The binder covers a helical surface on a hemerythrin-like domain-containing protein from Hyphomonadaceae. One stretch of that surface is rich in acidic side chains, while another mixes arginines and lysine with hydrophobic residues.

Target sequence: MIALLETLELEHVAILNTLKAARMAGVHTEAGRELLVNARALIMEHLRKEDEFVYTRMHDDPEAGAVSDQFCDEMRGLAPVLNTFFDKYETSEHASEFSGELGRLLGILQKRITREEFLLYPTVRKAQTAA

Starting antibody Fv: VH: EVQLVESGGGLIQPGGSLRLSCAASGLISRYATMSWVRQAPGKGLEWVSVIFGSGNTYYADSVKGRFTISRDNSKNTLYLQMNSLRAEDTAVYYCARDQNYEYSWGQGTLVTVSS VL: DIQMTQSPSSLSASVGDRVTITCQASQDIGLLLNWYQQKPGKAPKLLIYDTSNLETGVPSRFSGSGSGTDFTFTISSLQPEDIATYYCQQGRNYPYTFGQGTRLEIK

This is the structural model for those sequences.
């Protein structure tokens, strides 16, 4: 569990950096579109690991379960927004809208990541070490 | 921009009941977090209750056992059932929504509990 | 519940002054501290989320800092439109409690 949380924190850095690089390159470039494909893969694997190894295992914990359930519900609401964004920018068709829409998505992800690192993950670490 | 509109406030005697409603102008995600926050006249903000997309609920100690938060996603509406009202429940009640970390507040509805 | 203690309870300052409001949490809340502005008869408006991040459309004269239990909200150069009551709110644990508020007035 603790090693998993460290991996998830590193993935936050990788996700944000890959998206920022894609924003600079733009979807009018092959490099920008490749960076978006990579960012999508990082995000989807990150969410899968949280679902399978954090939320499921913390659900029954007296303190961590409520926090974990809240984060799970919030991500279920966010997942369609992420998928719609990535589907839209598979090609260069909408290139003029890309920078603005990714800027908004980065803001949402920053809020989520801060909450994971300062609330969810510390709560999970505490539950793991209380035994 | 989603607009939230509270209704159902009014004057009620101690021990009475009221149901507040909060209607949204746009579709509320089933995963959005919805809250009630109140403000007594001339006082600060007090969190009252929250309901998550899962249906899980939490209440401030001052209202626990007397108030019930609920939502009807098919009607885009949040509710607060207030029972056994006391003078200290007198406040403007705000509806608040957190959807994808984007926050919206209604303009509030006044509840006055007085003989 | 996490108690939020705001200081001062009221403040009077002149246009152009630097204004500082503090907020203390009863336990460690990391960076999960928000600042709201409320003008008379209006709903609260989020200004700063997670200690130091300005909400969209908020002027750069507003700023926040701190971590753990001690937080500061600053207006670098007070403007007439900044007359309001300011609230801190912790976003770590339900109930998401507010400070008592700071009423800001222009001299």
């Amino acid at each position: 569990m603790i090693a998993l949380l460290e991996t998830l924190e590193l993935e936050h850095v990788a996700i944000l950096n890959t998206l920022k690089a894609a924003r600079m390159a733009g979807v009018h470039t092959e490099a920008g579109r490749e960076l978006l494909v990579n960012a999508r893969a990082l995000i989807m694997e990150h969410l899968r690991k949280e679902d399978e190894f954090v939320y499921t295992r913390m659900h029954d914990d007296p303190e961590a379960g409520a926090v974990s359930d809240q984060f799970c519900d919030e991500m279920r609401g966010l997942a369609p927004v992420l998928n719609t964004f990535f589907d839209k920018y598979e090609t260069s068709e909408h290139a003029s809208e890309f920078s603005g829409e990714l800027g908004r998505l980065l803001g949402i992800l920053q809020k989520r990541i801060t909450r994971e690192e300062f609330l969810l993950y510390p709560t999970v670490r505490k539950a793991q070490t209380a035994a | 921009e989603v607009q939230l509109v509270e209704s159902g406030g009014g004057l009620i005697q101690p021990g009475g009941s009221l149901r507040l409603s909060c209607a949204a102008s746009g579709l509320i995600s089933r995963y959005a977090t919805m809250s009630w926050v109140r403000q007594a006249p001339g006082k600060g903000l007090e969190w009252v209750s929250v309901i998550f997309g899962s249906g899980n609920t939490y209440y401030a100690d001052s209202v626990k056992g007397r108030f019930t938060i609920s939502r009807d996603n098919s009607k885009n509406t949040l509710y607060l059932q207030m029972n056994s009202l006391r003078a200290e429940d007198t406040a403007v009640y705000y509806c608040a929504r957190d959807q994808n970390y984007e926050y919206s507040w209604g303009q509030g509805t006044l509840v006055t509990v007085s003989s | 519940d996490i108690q939020m203690t705001q200081s001062p309870s009221s403040l009077s300052a002149s246009v152009g002054d630097r204004v500082t409001i503090t907020c203390q949490a009863s336990q460690d809340i990391g960076l999960l501290l928000n600042w709201y502005q409320q003008k008379p008869g209006k709903a609260p408006k989020l200004l700063i989320y997670d200690t130091s991040n300005l909400e969209t459309g908020v002027p750069s004269r507003f700023s926040g800092s701190g971590s753990g239990t001690d937080f500061t909200f600053t207006i670098s150069s007070l403007q007439p439109e900044d007359i309001a009551t300011y609230y801190c709110q912790q976003g770590r644990n339900y109930p998401y409690t507010f400070g008592q508020g700071t009423r800001l007035e222009i001299k």

Numbering runs sequentially along each chain, not by an antibody scheme. Binder residues are marked VH or VL, and all others belong to the target. Every structure and effect described here comes from computational prediction, not measurement.

## Design 1: VH 53 and VL 32

Problem: VH Gly53 in CDR-H2 grazes Asp73, and VL Leu32 in CDR-L1 rests against Arg115, Phe118 and Leu119. Is VH Gly53Lys + VL Leu32Ile expected to keep, gain or lose binding?

Solution: It is likely to lose binding. The model cannot place this variant reliably. Lysine may crowd the loop, or isoleucine's earlier branch may fit poorly, but the two effects cannot be separated.

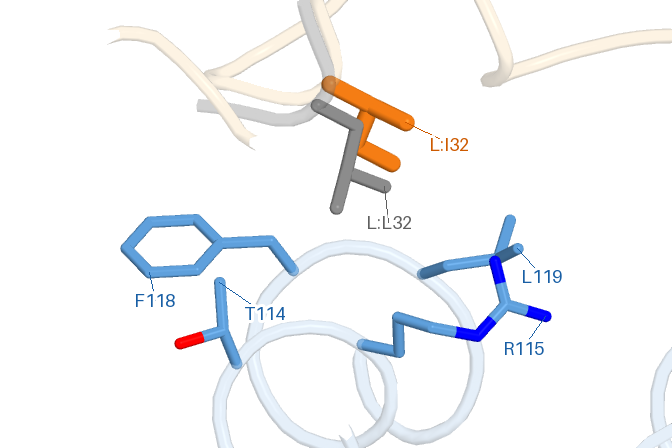
VL Leu32Ile is overlaid on the earlier pose near Arg115, Phe118 and Leu119, with the old side chain gray, the new one orange and target residues blue. Throughout, dashed lines are the polar contacts of just the one model drawn; only those that persist from model to model count as bonds in the text.

## Design 2: VL 32

Problem: VL Leu32Gly removes the side chain lying against Arg115, Phe118 and Leu119. Should it be considered a gain-of-binding variant?

Solution: No, it is predicted to lose binding heavily, and no dependable pose emerges. Glycine probably leaves this largely hydrophobic patch uncovered.

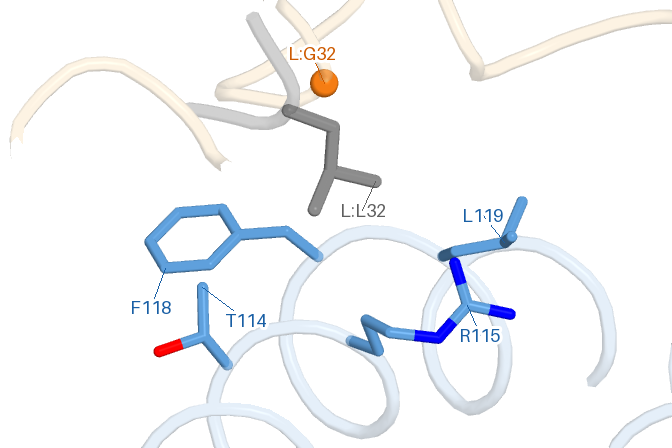
VL Leu32Gly is overlaid on the earlier pose beside Thr114, Arg115, Phe118 and Leu119.

## Design 3: VH 100

Problem: VH Asn100 in CDR-H3 touches Leu78 and hydrogen-bonds to its backbone. If VH Asn100His were the only difference from the running best, would predicted binding remain the same?

Solution: No, it would decrease sharply, with the binder's placement uncertain. A backbone partner offers little flexibility, so the larger histidine ring may be unable to match the amide's bonding geometry.

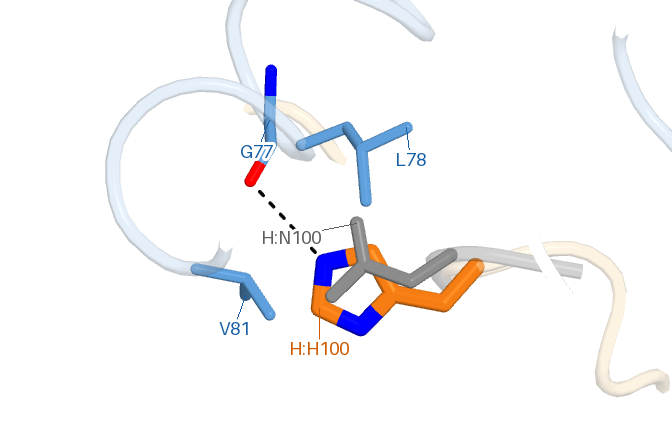
VH Asn100His is shown with Gly77, Leu78 and Val81.

## Design 4: VH 103

Problem: VH Tyr103 in CDR-H3 only brushes Lys111. Does VH Tyr103His represent an improvement in predicted binding?

Solution: No, it is a large regression, without a credible pose. So faint a contact does not explain the loss. The tyrosine may instead support the loop's shape or the pairing of VH with VL.

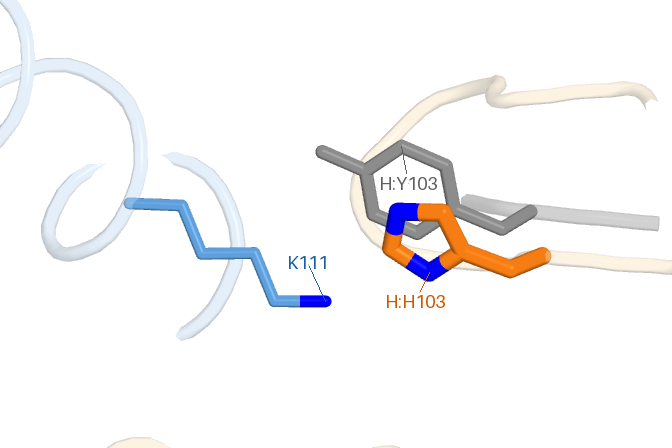
VH Tyr103His is overlaid on the earlier pose near Lys111.

## Design 5: VH 101

Problem: VH Tyr101 in CDR-H3 lies among Glu74, Lys111, Arg112 and Arg115. It hydrogen-bonds to Glu74 and Arg112, and makes a backbone hydrogen bond with Lys111. Characterise the predicted binding outcome of VH Tyr101Glu.

Solution: Binding is severely impaired in the model, which settles on no trustworthy pose. Although the basic neighbours might seem to welcome an acid, glutamate lacks the ring that fits between them and may repel Glu74.

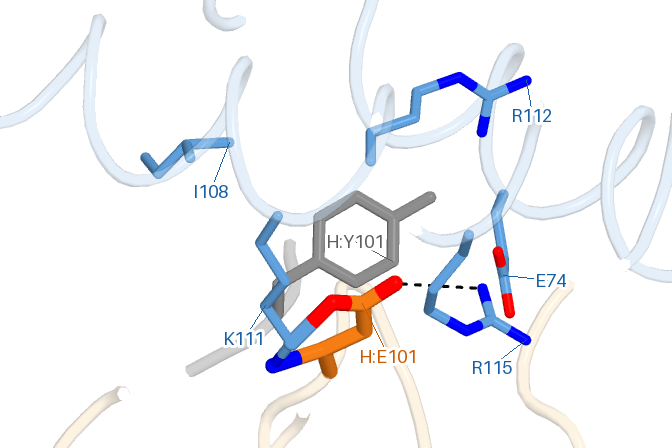
VH Tyr101Glu is shown among Glu74, Lys111, Arg112 and Arg115.

## Design 6: VH 31

Problem: VH Tyr31 in CDR-H1 sits against Arg76 and Gly77. Is predicted binding gained or reduced with VH Tyr31Arg?

Solution: It is greatly reduced, and the pose becomes unreliable. Glycine leaves a flat spot on a helix that suits an aromatic ring. Arginine probably covers it less well and brings positive charge close to Arg76.

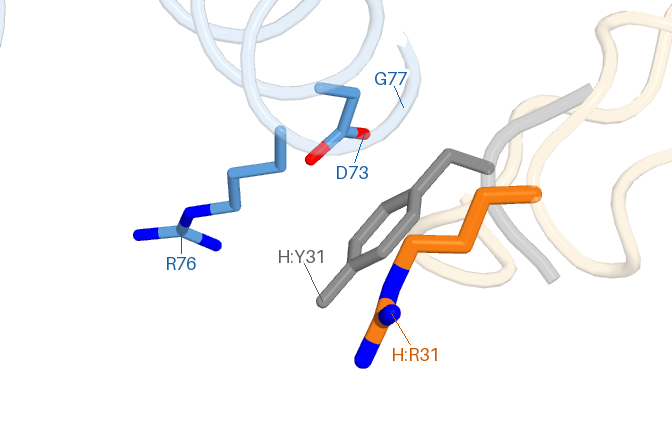
VH Tyr31Arg is overlaid on the earlier pose beside Asp73, Arg76 and Gly77.

## Design 7: VH 102

Problem: VH Glu102 in CDR-H3 forms a salt bridge with Arg104. Would you expect VH Glu102Ile to keep, gain or lose binding?

Solution: It is likely to lose a great deal, and the model finds no firm placement. Isoleucine cannot pair with the arginine, which suggests that the charge matters here.

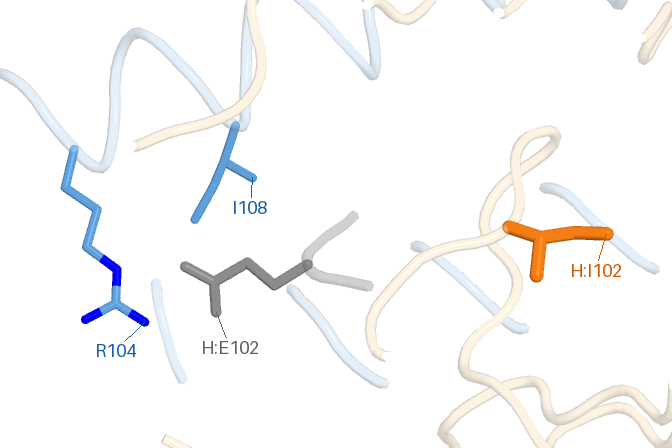
VH Glu102Ile is overlaid on the earlier pose near Arg104 and Ile108.

## Design 8: VL 91

Problem: VL Gly91 in CDR-L3 makes only glancing contact with Arg115. Should VL Gly91Ile count as a gain-of-binding variant?

Solution: Yes, it is predicted to gain binding, and it becomes the running best. The new contact is a backbone hydrogen bond with Arg115. Replacing flexible glycine may steady the loop in a shape that allows this bond.

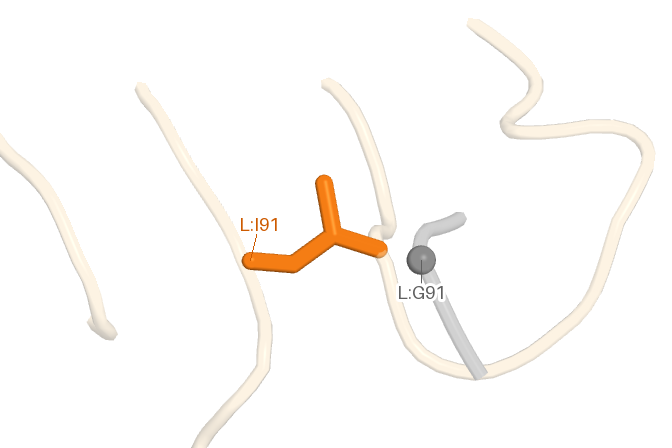
VL Gly91Ile is shown with no target residue close enough to be drawn.

## Design 9: VH 102

Problem: With VL Ile91 in place, VH Glu102 both pairs with Arg104 and touches Ile108. If VH Glu102Ile were now the only difference from the running best, would predicted binding remain the same?

Solution: No, it would again fall steeply, leaving the pose in doubt. Any hydrophobic contact with Ile108 apparently cannot make up for the salt bridge.

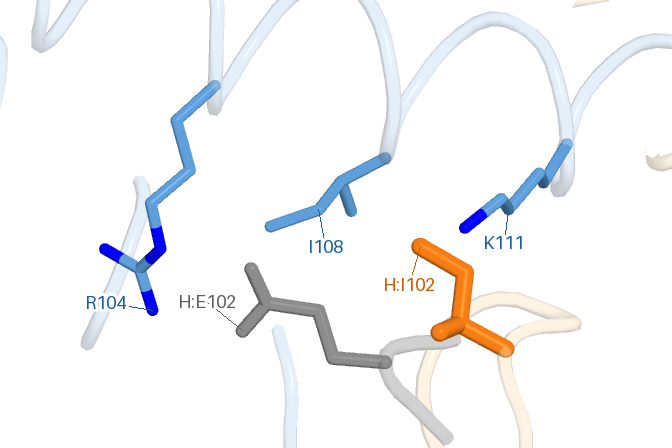
VH Glu102Ile is overlaid on the earlier pose near Arg104, Ile108 and Lys111.

## Design 10: VL 49

Problem: VL Tyr49, a framework residue, leans on Lys111. Does VL Tyr49Leu improve predicted binding?

Solution: No, it is a major regression. Leucine makes no lasting target contact, and the binder shifts. VL Leu32 gains contact with Leu119 and VL Asp50 pairs with Arg115, but VH Tyr101 loses its hydrogen bonds with Lys111 and Arg112, and VH Glu102 leaves Ile108. The ring against Lys111 seems to help hold the whole Fv in position.

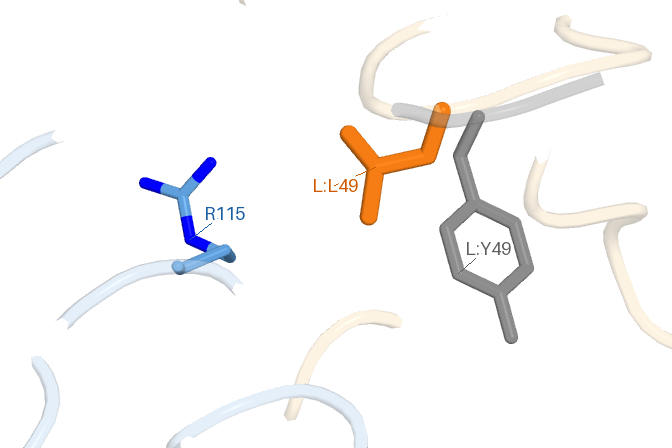
VL Tyr49Leu is shown near Arg115, with the old binder overlaid on the new pose.

## Design 11: VH 31 and VH 52

Problem: VH Tyr31 covers Arg76 and Gly77, while VH Phe52 in CDR-H2 touches Gln70. Characterise the predicted outcome of VH Tyr31Trp + VH Phe52Trp.

Solution: Modelled binding improves, and both edits enter the running best. VH Trp31 keeps the same partners, while VH Trp52 spreads over Asp69, Gln70 and Asp73. VH Gly53 and VH Ser54 gain hydrogen bonds to Asp73, although VL Leu32 leaves Thr114 and VL Ile91 loses its bond to Arg115. Broader rings plausibly cover the helix better, but this design cannot divide the credit.

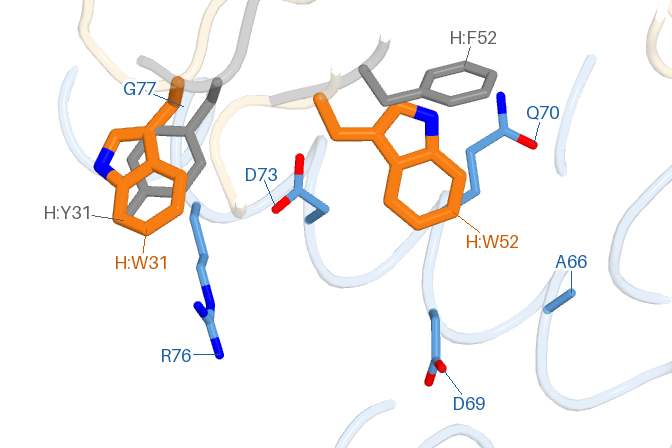
VH Tyr31Trp + VH Phe52Trp is shown with Asp69, Gln70, Asp73, Arg76 and Gly77.

## Design 12: VH 101

Problem: VH Tyr101Phe removes the hydroxyl that bonds to Glu74 and Arg112. Is binding predicted to be gained or reduced?

Solution: It is reduced. Phenylalanine still nestles against Lys111, Arg112 and Arg115 and keeps the backbone bond with Lys111, and VL Tyr94 picks up contact with Gln70. However, the hydroxyl's bonds and the contact with Glu74 disappear. Together with the larger loss for glutamate, this suggests that ring and hydroxyl both contribute.

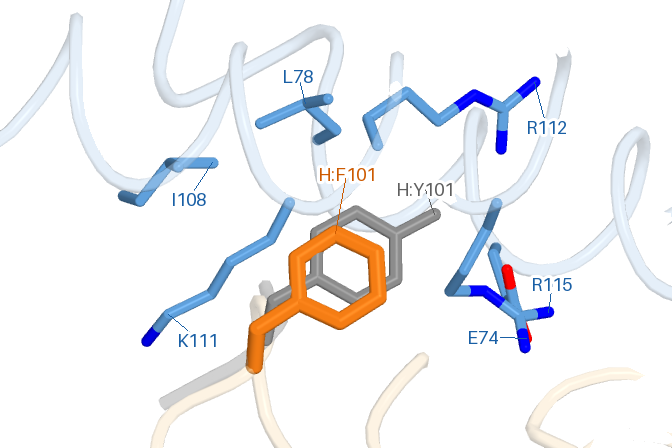
VH Tyr101Phe is shown among Glu74, Lys111, Arg112 and Arg115.

## Design 13: VH 52 and VL 92

Problem: VH Trp52 spans Asp69, Gln70 and Asp73, and VL Arg92 in CDR-L3 rests on Leu119. Is VH Trp52Phe + VL Arg92Tyr expected to keep, gain or lose binding?

Solution: It is likely to lose binding. VL Tyr92 still meets Leu119, but VH Phe52 reaches only Gln70. VH Trp31 gains contact with Asp73, while VH Gly53 loses its bond there, and VL Tyr94 and VL Tyr96 lose theirs to Gln70. The smaller ring is a plausible cause, though neither edit is tested alone.

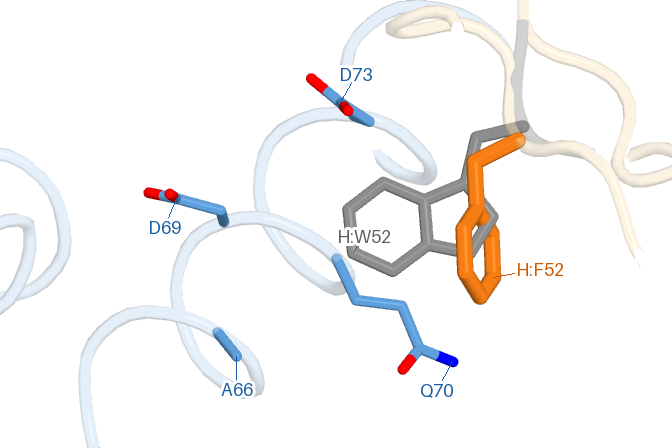
VH Trp52Phe is shown with Ala66, Asp69, Gln70 and Asp73.

## Design 14: VH 31 and VH 52

Problem: VH Trp31 lies over Arg76 and Gly77, and VH Trp52 over Asp69, Gln70 and Asp73. Should VH Trp31Asn + VH Trp52Phe be considered a gain-of-binding variant?

Solution: No, a large loss is predicted, with no convincing pose. Both side chains shrink, probably uncovering the helix. The loss exceeds that of Design 13, hinting again that VH 31 needs a ring, although the comparison is indirect.

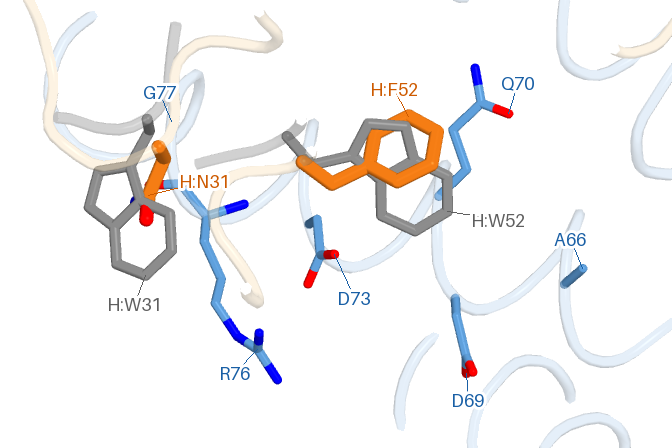
VH Trp31Asn + VH Trp52Phe is shown with Asp69, Gln70, Asp73, Arg76 and Gly77.

## Design 15: VH 99

Problem: VH Gln99 in CDR-H3 has no consistent contact with the target. If VH Gln99Glu were the only change to the running best, would predicted binding stay the same?

Solution: No, it would drop substantially. The glutamate finds no steady partner either, and the binder moves. Direct contacts do not account for this. Extra negative charge may be unwelcome beside VH Asp98, which already lies close to Glu74.

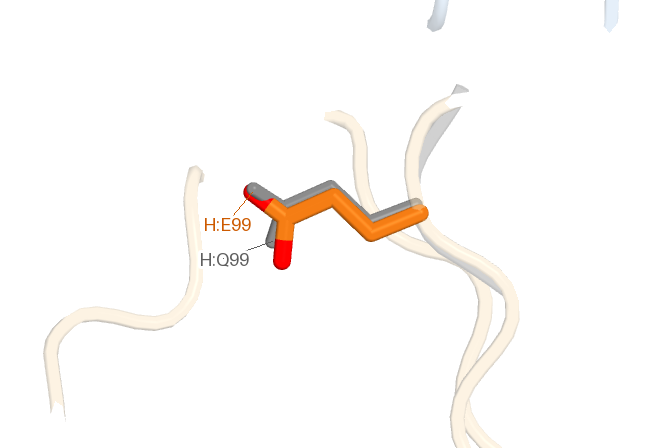
VH Gln99Glu is shown with the old binder overlaid on the new pose and no target residue close enough to be drawn.

## Design 16: VL 91

Problem: In the running best, VL Ile91 only skims Arg115. Does VL Ile91Asp represent an improvement in predicted binding?

Solution: Yes, it is an improvement and becomes the running best. Aspartate restores the backbone hydrogen bond with Arg115 and adds a salt bridge. VL Tyr96 also bonds to Arg115, and VL Arg92 to the backbone of Phe118, while VL Leu32 loses contact with Leu119. Like isoleucine, aspartate may steady the loop, and it also complements the arginine's charge.

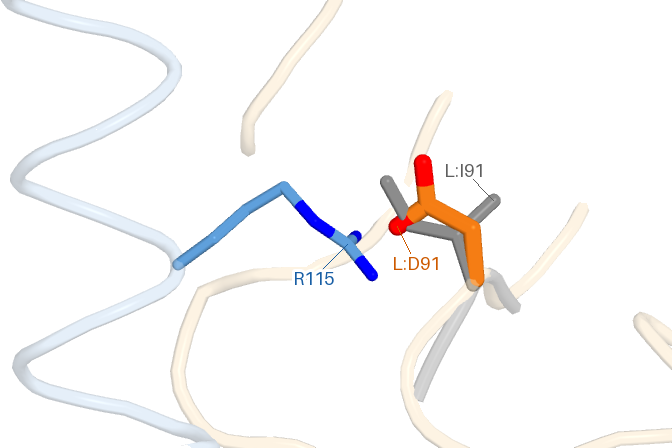
VL Ile91Asp is shown with Arg115.

## Design 17: VH 102 and VL 92

Problem: VH Glu102 pairs with Arg104 and touches Ile108. VL Arg92 rests on Leu119 and hydrogen-bonds to the backbone of Phe118. Characterise the predicted outcome of VH Glu102His + VL Arg92Thr.

Solution: Modelled binding is badly impaired, and the pose is uncertain. Histidine gives up the negative charge, as isoleucine does at this position, and threonine may be too short to reach Phe118. Either could contribute.

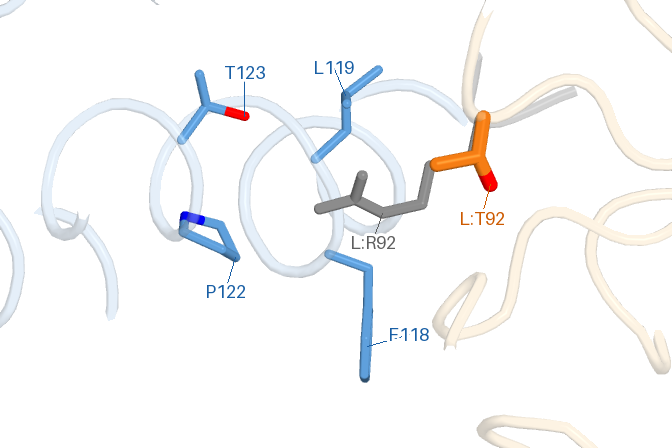
VL Arg92Thr is overlaid on the earlier pose near Phe118, Leu119, Pro122 and Thr123.

## What the target wants

The best overall is Design 16, which differs from the start by VH Tyr31Trp + VH Phe52Trp + VL Gly91Asp. It is predicted to bind far better than the starting Fv, with a confidently modelled interface.

Final sequence: VH: EVQLVESGGGLIQPGGSLRLSCAASGLISRWATMSWVRQAPGKGLEWVSVIWGSGNTYYADSVKGRFTISRDNSKNTLYLQMNSLRAEDTAVYYCARDQNYEYSWGQGTLVTVSS VL: DIQMTQSPSSLSASVGDRVTITCQASQDIGLLLNWYQQKPGKAPKLLIYDTSNLETGVPSRFSGSGSGTDFTFTISSLQPEDIATYYCQQDRNYPYTFGQGTRLEIK

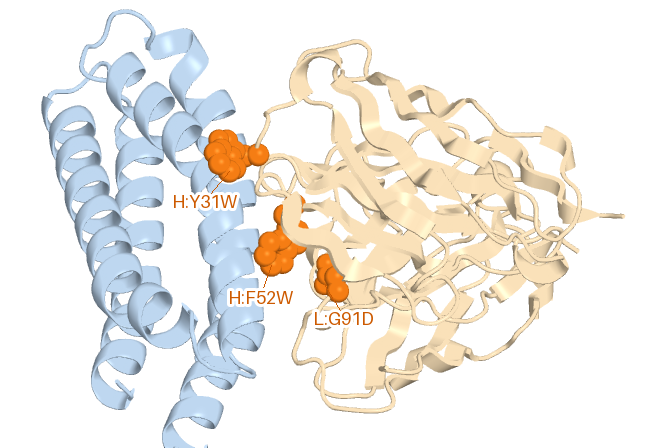
The whole final complex is shown with the target pale blue, the binder pale orange and the side chains that differ from the start as orange spheres.

The predictions favor broad aromatic rings along the stretch from Asp69 to Gly77. Tryptophans at VH 31 and VH 52 do well as a pair, with VH Gly53 and VH Ser54 bonding to Asp73 between them. In CDR-H3, the predictions favor a small amide at VH 100 for the backbone of Leu78, and tyrosine at VH 101, with both its ring and its hydroxyl.

On the basic stretch, they favor acids placed at specific partners: VH Glu102 at Arg104 and VL Asp91 at Arg115. VL Glu55 also pairs with Lys111, though it is never varied. Packing comes from the ring of VL Tyr49 against Lys111 and from VL Leu32 against Arg115 and Phe118.

The predictions argue against removing these rings, the leucine or the charge at VH 102. They also disfavor adding charge near like charge, as with arginine at VH 31 or glutamate at VH 101. Even VH Gln99 and VH Tyr103, which have little or no target contact, appear best left as they are.